Substitutions in a nanobody directed at a Bacillales tetratricopeptide repeat protein

The surface covered by the binder was a helical face of a tetratricopeptide repeat protein from Bacillales, where acidic side chains surrounded a small aliphatic patch. The binder was a nanobody (VHH) of 113 residues. All structures and outcomes were computed, so statements about binding describe predicted interface quality and were not tested by experiment.

Target sequence: MSVDQNLLGKVLEKEGKIDEAILLYEENVEKGFDGSFPYDRLSIIYRKQGKFADEIRILEKAISVFEKVNKQRPDRDPKLHQYKKRLEKAKKLME

Starting nanobody sequence: DVQLQASGGGSVQAGGSLRLSCVASQNINTFIWMGWYRQVPGSQRERVALIGKSATVYAGSVEGRFTISRDNAKNSIYLQMNNLKPEDSAVYYCRANKGRSYWGQGTQVTVSS

Folding the sequences together gives this model.
């Protein structure tokens, strides 16, 4: 897991290097990072870019990861709810 | 599935150059990203460079010396390694991601003092 990768991605976003930030977030997402940050950032970025298929892919991965985290973790259920709602909206936008 | 074939490794003296190649069995335009990783025995694989459709990212230890590139027509990515140092000696692996990752066989790079 790479918290440092998320921090570097955040710096790159602030510097306007969005595509570089995407690469770092995507690597962390592929590893199944068990915090919300890379999923939240990528889904927002892809929504702004109109890349709804990529947004959906990220939200589905986030749901898969958060269904497997400790059930007592305080952010688990709120994030699952949020991701599922965002997923439904994104799917409608692709229709 | 995706198959990746890495080549171009070898032995060189410090200060020398090598160029690694990785050929994919599928159109690389379909990948989210590709990259090069390296591993010294007893250590974890470490990221060297990543390449997407419009961006590259490098490890700090190689920035300015290594250049990752892609050639869509040849379904290949490359790693141009300049000013090589003994600490760059490792097995280099090509990686490609299409929702999940695929790894190539490694190619040995050995840099002598």
């Amino acid at each position: 897991m790479s918290v440092d990768q998320n921090l570097l991605g955040k710096v790159l976003e602030k510097e306007g290097k969005i595509d570089e930030a995407i690469l770092l977030y995507e690597e962390n997402v592929e590893k199944g990072f068990d915090g919300s940050f890379p999923y939240d950032r990528l889904s927002i970025i892809y929504r702004k870019q109109g890349k709804f298929a990529d947004e959906i892919r990220i939200l589905e991965k986030a749901i898969s990861v958060f269904e497997k985290v400790n059930k007592q973790r305080p952010d688990r259920d709120p994030k699952l709810h949020q991701y599922k709602k965002r997923l439904e909206k994104a799917k409608k936008l692709m229709e | 599935d995706v198959q990746l074939q890495a080549s171009g490794g070898g032995s060189v003296q410090a200060g020398g150059s090598l160029r690694l190649s990785c050929v994919a069995s599928q159109n690389i335009n379909t990948f989210i990203w590709m990259g090069w990783y390296r591993q010294v025995p007893g250590s974890q694989r470490e990221r060297v460079a990543l390449i997407g459709k419009s961006a590259t990212v490098y490890a700090g230890s190689v920035e300015g010396r290594f250049t990752i590139s892609r050639d869509n027509a040849k379904n290949s990515i490359y790693l141009q390694m300049n000013n090589l140092k003994p600490e760059d000696s490792a097995v280099y692996y090509c990686r490609a991601n299409k929702g999940r990752s695929y790894w190539g066989q490694g190619t040995q790079v050995t840099v002598s003092s």

Residues were numbered sequentially along each chain, without an antibody numbering scheme. In the starting model, I32 of CDR1 lay against target E26 and R57, and its neighbour W33 against target E27. In CDR2, L50 packed against target E27, A55 against D19 and E20, and V57 against E20, L23 and L24, while S54 hydrogen-bonded to D19. Framework Y37 formed a hydrogen bond with target E27, and framework R47 combined a salt bridge to E27 with packing and a hydrogen bond at Q5. R95 of CDR3 made salt bridges to target E27 and E30. Each variant was built from, and compared with, the best design so far, termed the reference.

The first substitution, R to D at position 100 in CDR3, was predicted to boost binding. The arginine had only grazed target E30, and the aspartate made no consistent contact with the target, but binder S101 now packed against E30. Any benefit was therefore probably indirect, perhaps arising from a change in how the loop sat. This variant became the reference.

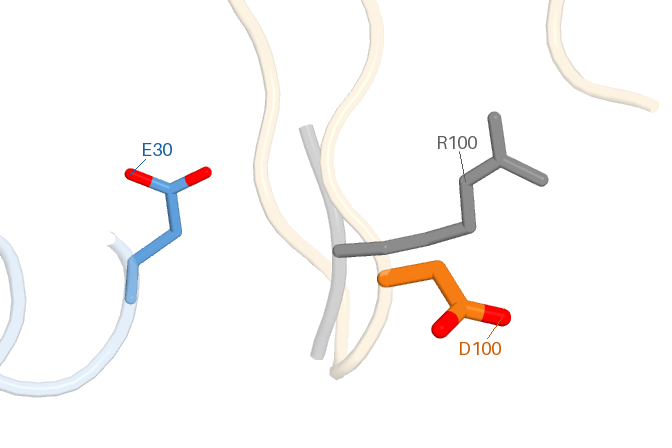
R to D at position 100 near target E30, with the old side chain in gray, the new one in orange and target residues in blue, as in all close-ups. Here and below, any dashes link polar atoms that lie close in one sampled model; only those that persist from model to model count as bonds in the text.

Changing G to K at position 52 in CDR2 gave a far poorer predicted binder. The glycine had scarcely reached target L23, whereas the lysine lay against both I22 and L23. However, the hydrogen bond from binder S54 to target D19 disappeared, suggesting that the added packing did not repay the disturbance to the loop. The reference kept its glycine.

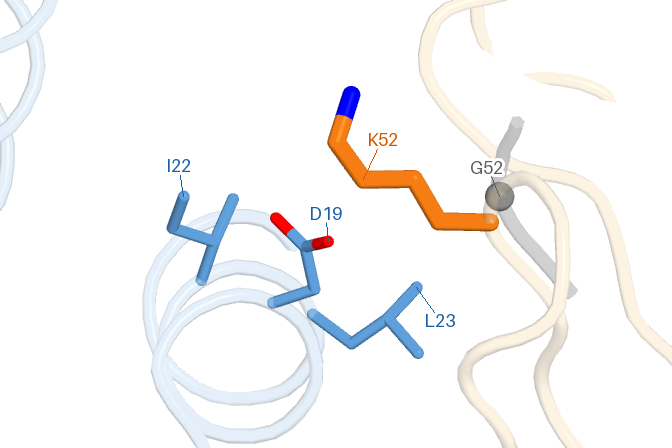
G to K at position 52, with target D19, I22 and L23.

A variant with L to D at position 50 in CDR2 greatly underperformed in silico. In the reference, the leucine rested on target L23 and E27; with aspartate, the nanobody could not be placed reliably on the target. A short carboxylate would plausibly give up nonpolar contact with L23 and repel E27, although no dependable model was available to show this.

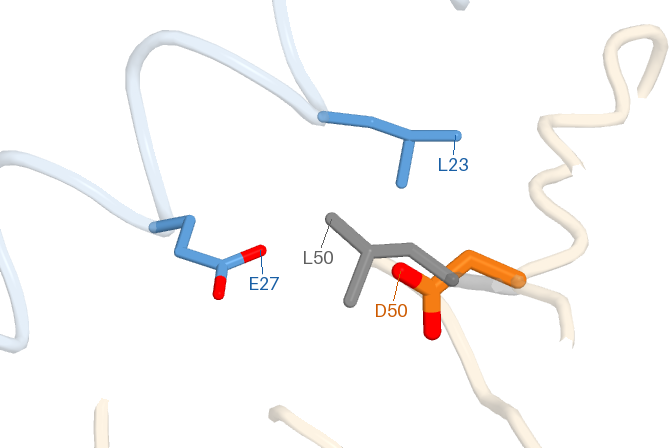
L to D at position 50, with target L23 and E27.

The substitution L to Y at position 50 was predicted to diminish binding sharply. It too left the binding mode uncertain, and leucine was retained. Tyrosine offers ample nonpolar surface, so the difficulty may have lain in fitting a broad, rigid ring where leucine had met target L23 and E27.

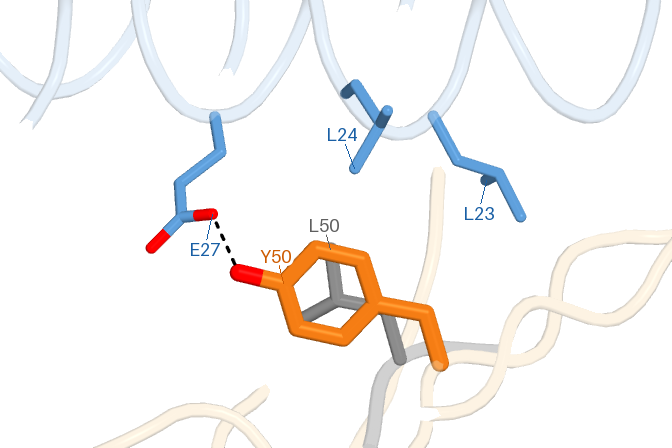
L to Y at position 50, with target L23, L24 and E27.

With L to M at position 50, the nanobody ranked higher, and methionine was carried forward. It contacted the same target residues as leucine, L23 and E27, while binder W33 lost its packing against E27. The contacts thus offered no clear reason for the gain. One reading of all three replacements was that the site suited an uncharged, nonaromatic side chain, with flexible methionine fitting best.

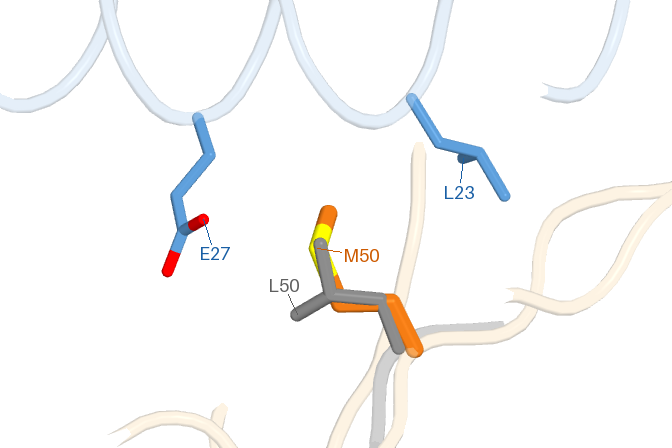
L to M at position 50, with target L23 and E27.

The change from G to K at position 52 was repeated in the methionine background and ranked far lower. The lysine again reached target I22 and L23, and binder S54 again lost its hydrogen bond to D19. Binder W33 gained contact with target E26, but binder K53 came close to target K51, a potentially repulsive pairing. The variant was discarded.

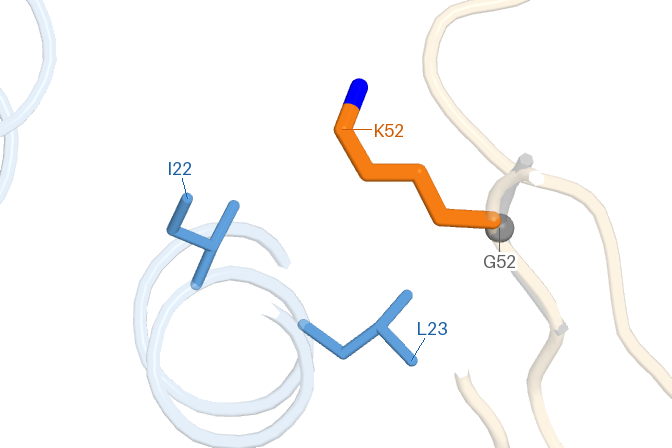
G to K at position 52, with target I22 and L23.

Substituting W to R at position 33 in CDR1 produced a much poorer predicted binder. The tryptophan had packed against target L23 and E30. Arginine lay along L23 and E27 and formed a salt bridge with E30, yet this apparently could not replace the broad indole surface. Even on an acidic face, a new charge pair did not ensure a higher rank, and tryptophan stayed.

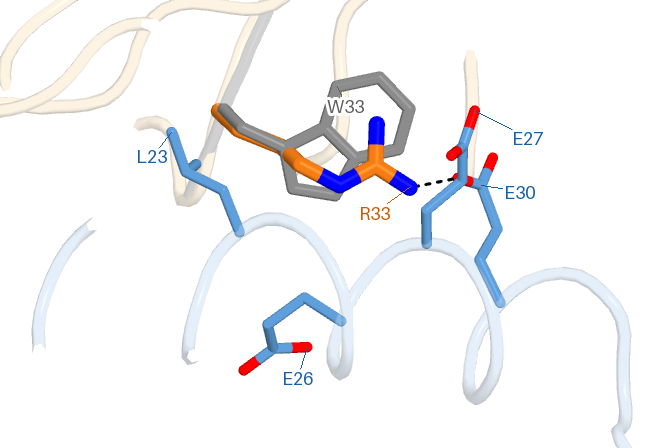
W to R at position 33, with target L23, E26, E27 and E30.

The next variant combined W to F at position 33, G to L at position 52, A to V at position 55 and Y to V at position 58, and it underperformed in silico by a wide margin. In the reference, binder W33 had covered target L23 and E30, G52 had brushed L23, A55 had sat against D19 and E20, and Y58 had lacked any stable target contact. No trustworthy complex was obtained for the variant. The smaller ring in CDR1 or the reshaping of CDR2 could have been responsible, but their effects were inseparable, and none of the changes was kept.

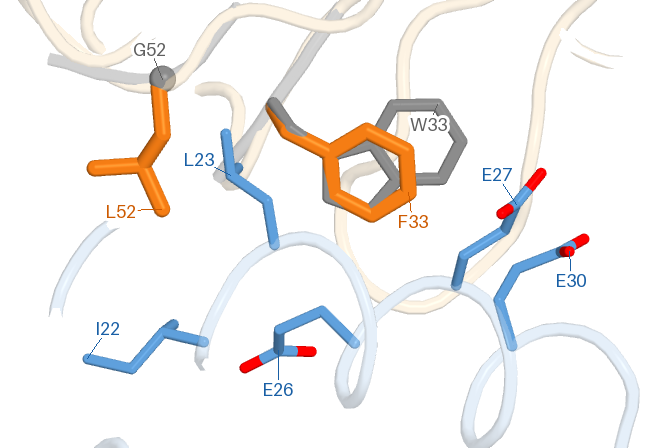
W to F at position 33 and G to L at position 52, superimposed on the earlier design's pose, with target I22, L23, E26, E27 and E30.

Another variant combined G to K at position 52, S to N at position 54, T to S at position 56 and S to G at position 101, and it outperformed the reference in silico. This time K52 lay across target D19, I22 and L23 and formed a salt bridge with D19. Binder N54 only skimmed D19, to which serine had hydrogen-bonded, and position 56 remained marginal to target E20 and L23. In CDR3, G101 gave up the serine's hydrogen bond and packing at target E30, while N97 acquired a hydrogen bond to that glutamate. Binder W33 also gained contact with target E26.

All four substitutions entered the reference. Because lysine alone had twice ranked far lower, the accompanying changes may have allowed it to take over D19 from position 54, although this comparison could not assign the gain to any one of them.

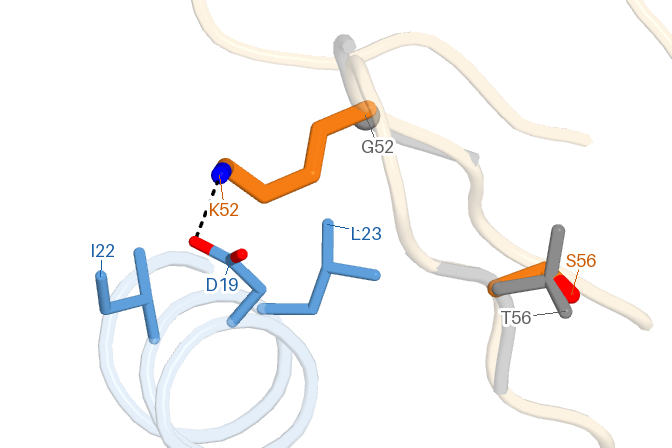
G to K at position 52 and T to S at position 56, with target D19, I22 and L23.

A change of N to Q at position 54 was predicted to diminish binding and was not adopted. The longer amide lost the faint contact that asparagine had made with target D19. Binder Y37 gained packing against target E27, but binder K52 now lay near the like charge of target K51. Position 54 may therefore have mattered through its influence on the nearby lysine.

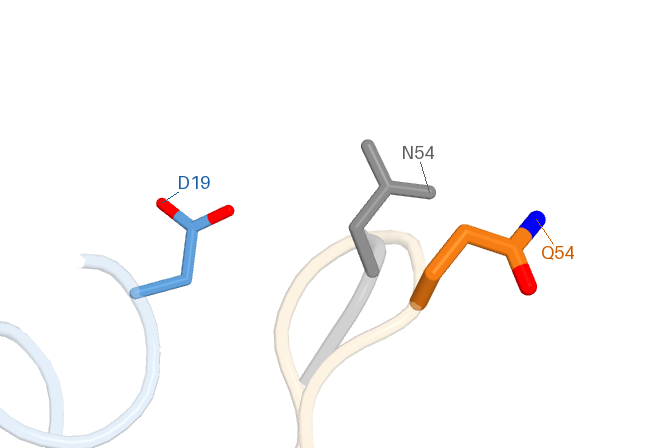
N to Q at position 54, with target D19.

The variant carrying K to H at position 52 ranked far below the reference. Histidine kept contact with target L23 alone, losing I22 and both the packing and the salt bridge at D19, and binder W33 no longer rested on target E26. Being shorter and mostly uncharged at neutral pH, histidine probably supplied neither the reach nor the charge of lysine.

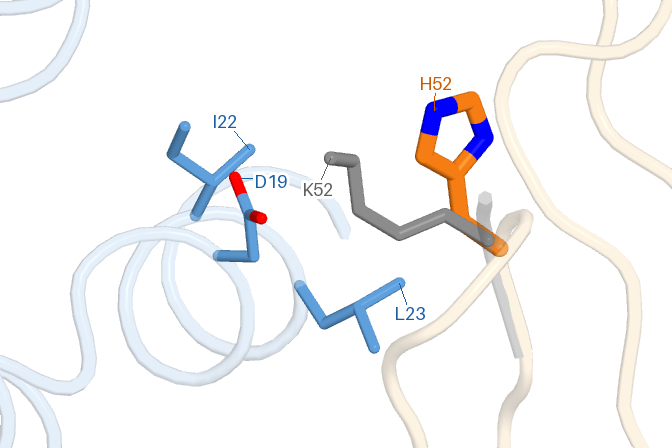
K to H at position 52, with target D19, I22 and L23.

Exchanging K to L at position 52 gave a far poorer predicted binder, so lysine remained. Leucine touched the same target residues, D19, I22 and L23, but could form no salt bridge, and binder K53 approached target K51. Together with the earlier lysine variants that lacked the bridge, this suggested that packing here was insufficient without the charge pair to D19.

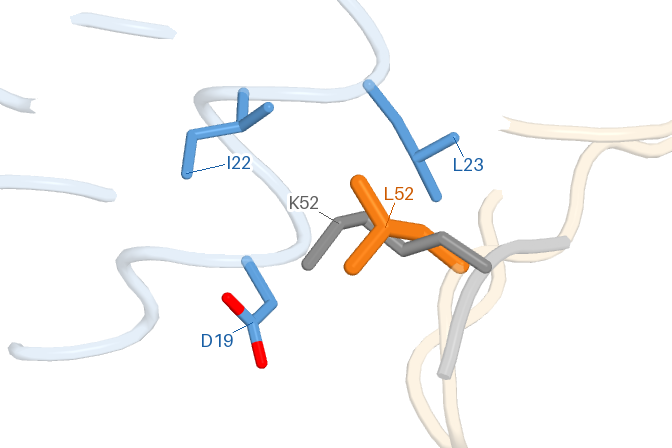
K to L at position 52, with target D19, I22 and L23.

In CDR3, N to H at position 97 underperformed in silico. Histidine still lay against target E30 but did not reproduce the asparagine's hydrogen bond. The small amide was presumably better placed than the ring to donate to the carboxylate, and it was retained.

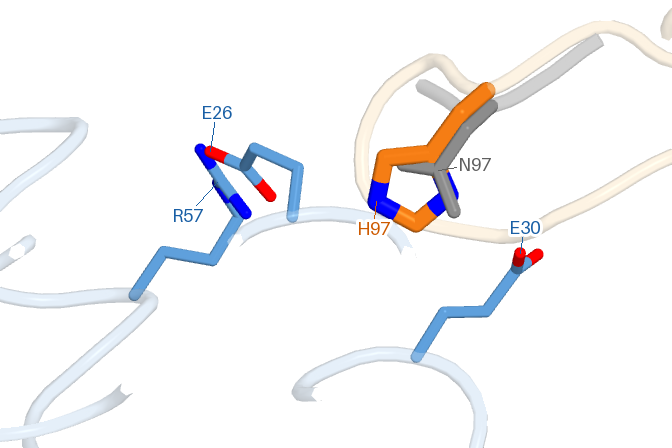
N to H at position 97, with target E26, E30 and R57.

The substitution N to L at position 97 was predicted to diminish binding greatly and was set aside. The complex could not be modelled with confidence, so the new contacts were unknown. Leucine resembles asparagine in size but has no side-chain donor for target E30, which was consistent with a need for polar contact at this position.

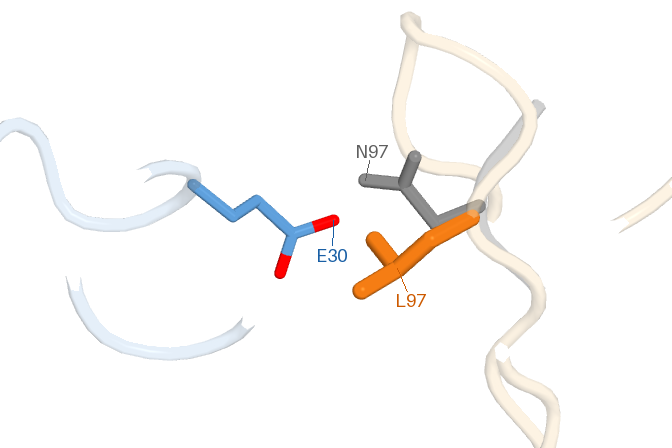
N to L at position 97, superimposed on the earlier design's pose, with target E30.

A variant with I to Q at position 32, W to F at position 33, M to V at position 50 and A to G at position 55 ranked far lower, leaving the reference unchanged. The original side chains had all provided packing: I32 against target E26 and R57, W33 against L23, E26 and E30, M50 against L23 and E27, and A55 against D19 and E20. No reliable binding mode emerged. Each change reduced nonpolar surface, so a cumulative loss of packing was plausible, but no single substitution could be blamed.

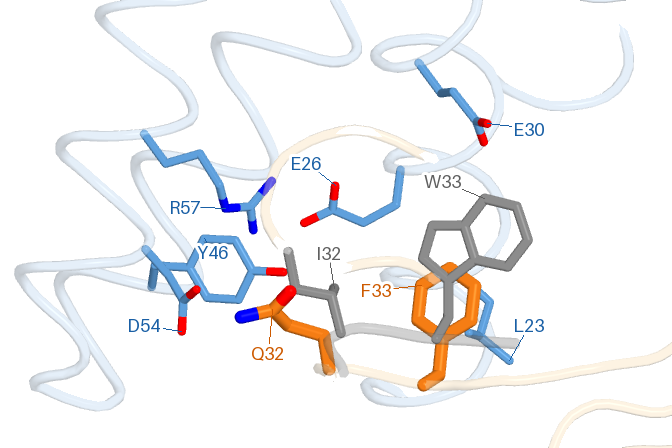
W to F at position 33 and I to Q at position 32, with target L23, E26, E30, Y46, D54 and R57.

On its own, I to T at position 32 yielded a much poorer predicted binder and was not kept. Isoleucine had packed against target E26 and R57, whereas threonine made only glancing contacts with E26, Y46, D54 and R57. The larger hydrophobic residue probably sat better on the aliphatic stems of the glutamate and arginine.

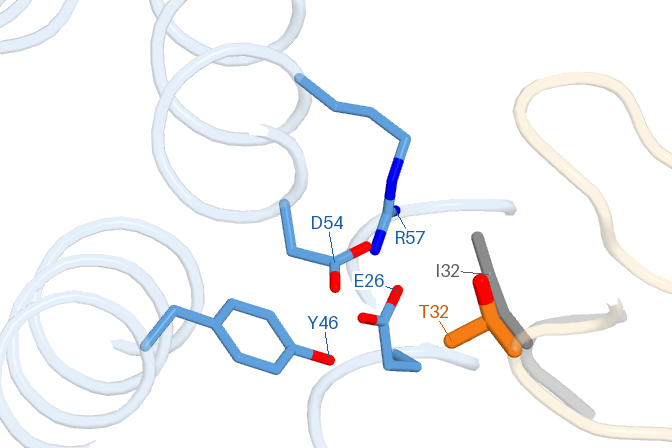
I to T at position 32, with target E26, Y46, D54 and R57.

The best design overall was the ninth variant, which differed from the start in carrying M50, K52, N54, S56, D100 and G101. It ranked far higher than the starting nanobody, and its interface was predicted with confidence.

Final nanobody sequence: DVQLQASGGGSVQAGGSLRLSCVASQNINTFIWMGWYRQVPGSQRERVAMIKKNASVYAGSVEGRFTISRDNAKNSIYLQMNNLKPEDSAVYYCRANKGDGYWGQGTQVTVSS

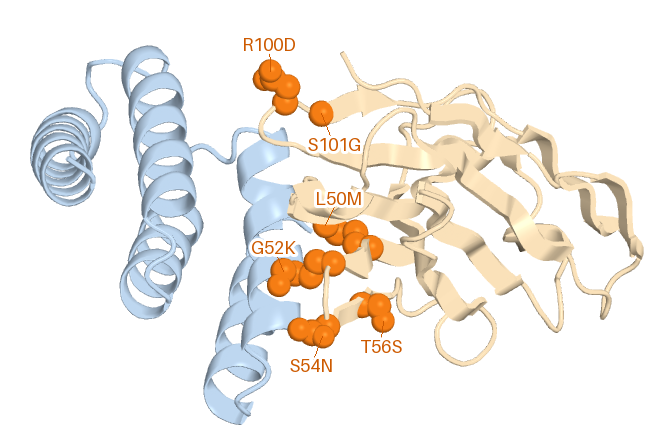
The whole final complex, with the target in pale blue, the binder in pale orange and side chains that differ from the start as orange spheres.

Taken together, the predictions favored nonpolar packing around target L23 and well-placed polar partners for the surrounding carboxylates. On the binder, the preferred packing residues were isoleucine at position 32 against target E26 and R57, tryptophan at 33 across L23, E26 and E30, and methionine at 50 against L23 and E27. The preferred polar residues were asparagine at 97, hydrogen-bonded to target E30, and lysine at 52, salt-bridged to D19. That lysine was favored only in the company of binder N54, S56 and G101. Binder Y37 and R47 engaged target E27, R47 also reached Q5, R95 paired with E30, and A55 and V57 together covered D19, E20, L23 and L24, although none of these binder positions was varied alone.

The predictions disfavored aspartate or tyrosine at binder position 50, threonine at 32, arginine at 33, glutamine at 54 and replacement of the amide at 97 with histidine or leucine. They also weighed against adding bulk at position 52 without a salt bridge to target D19, and variants that brought a binder lysine close to target K51 consistently ranked lower.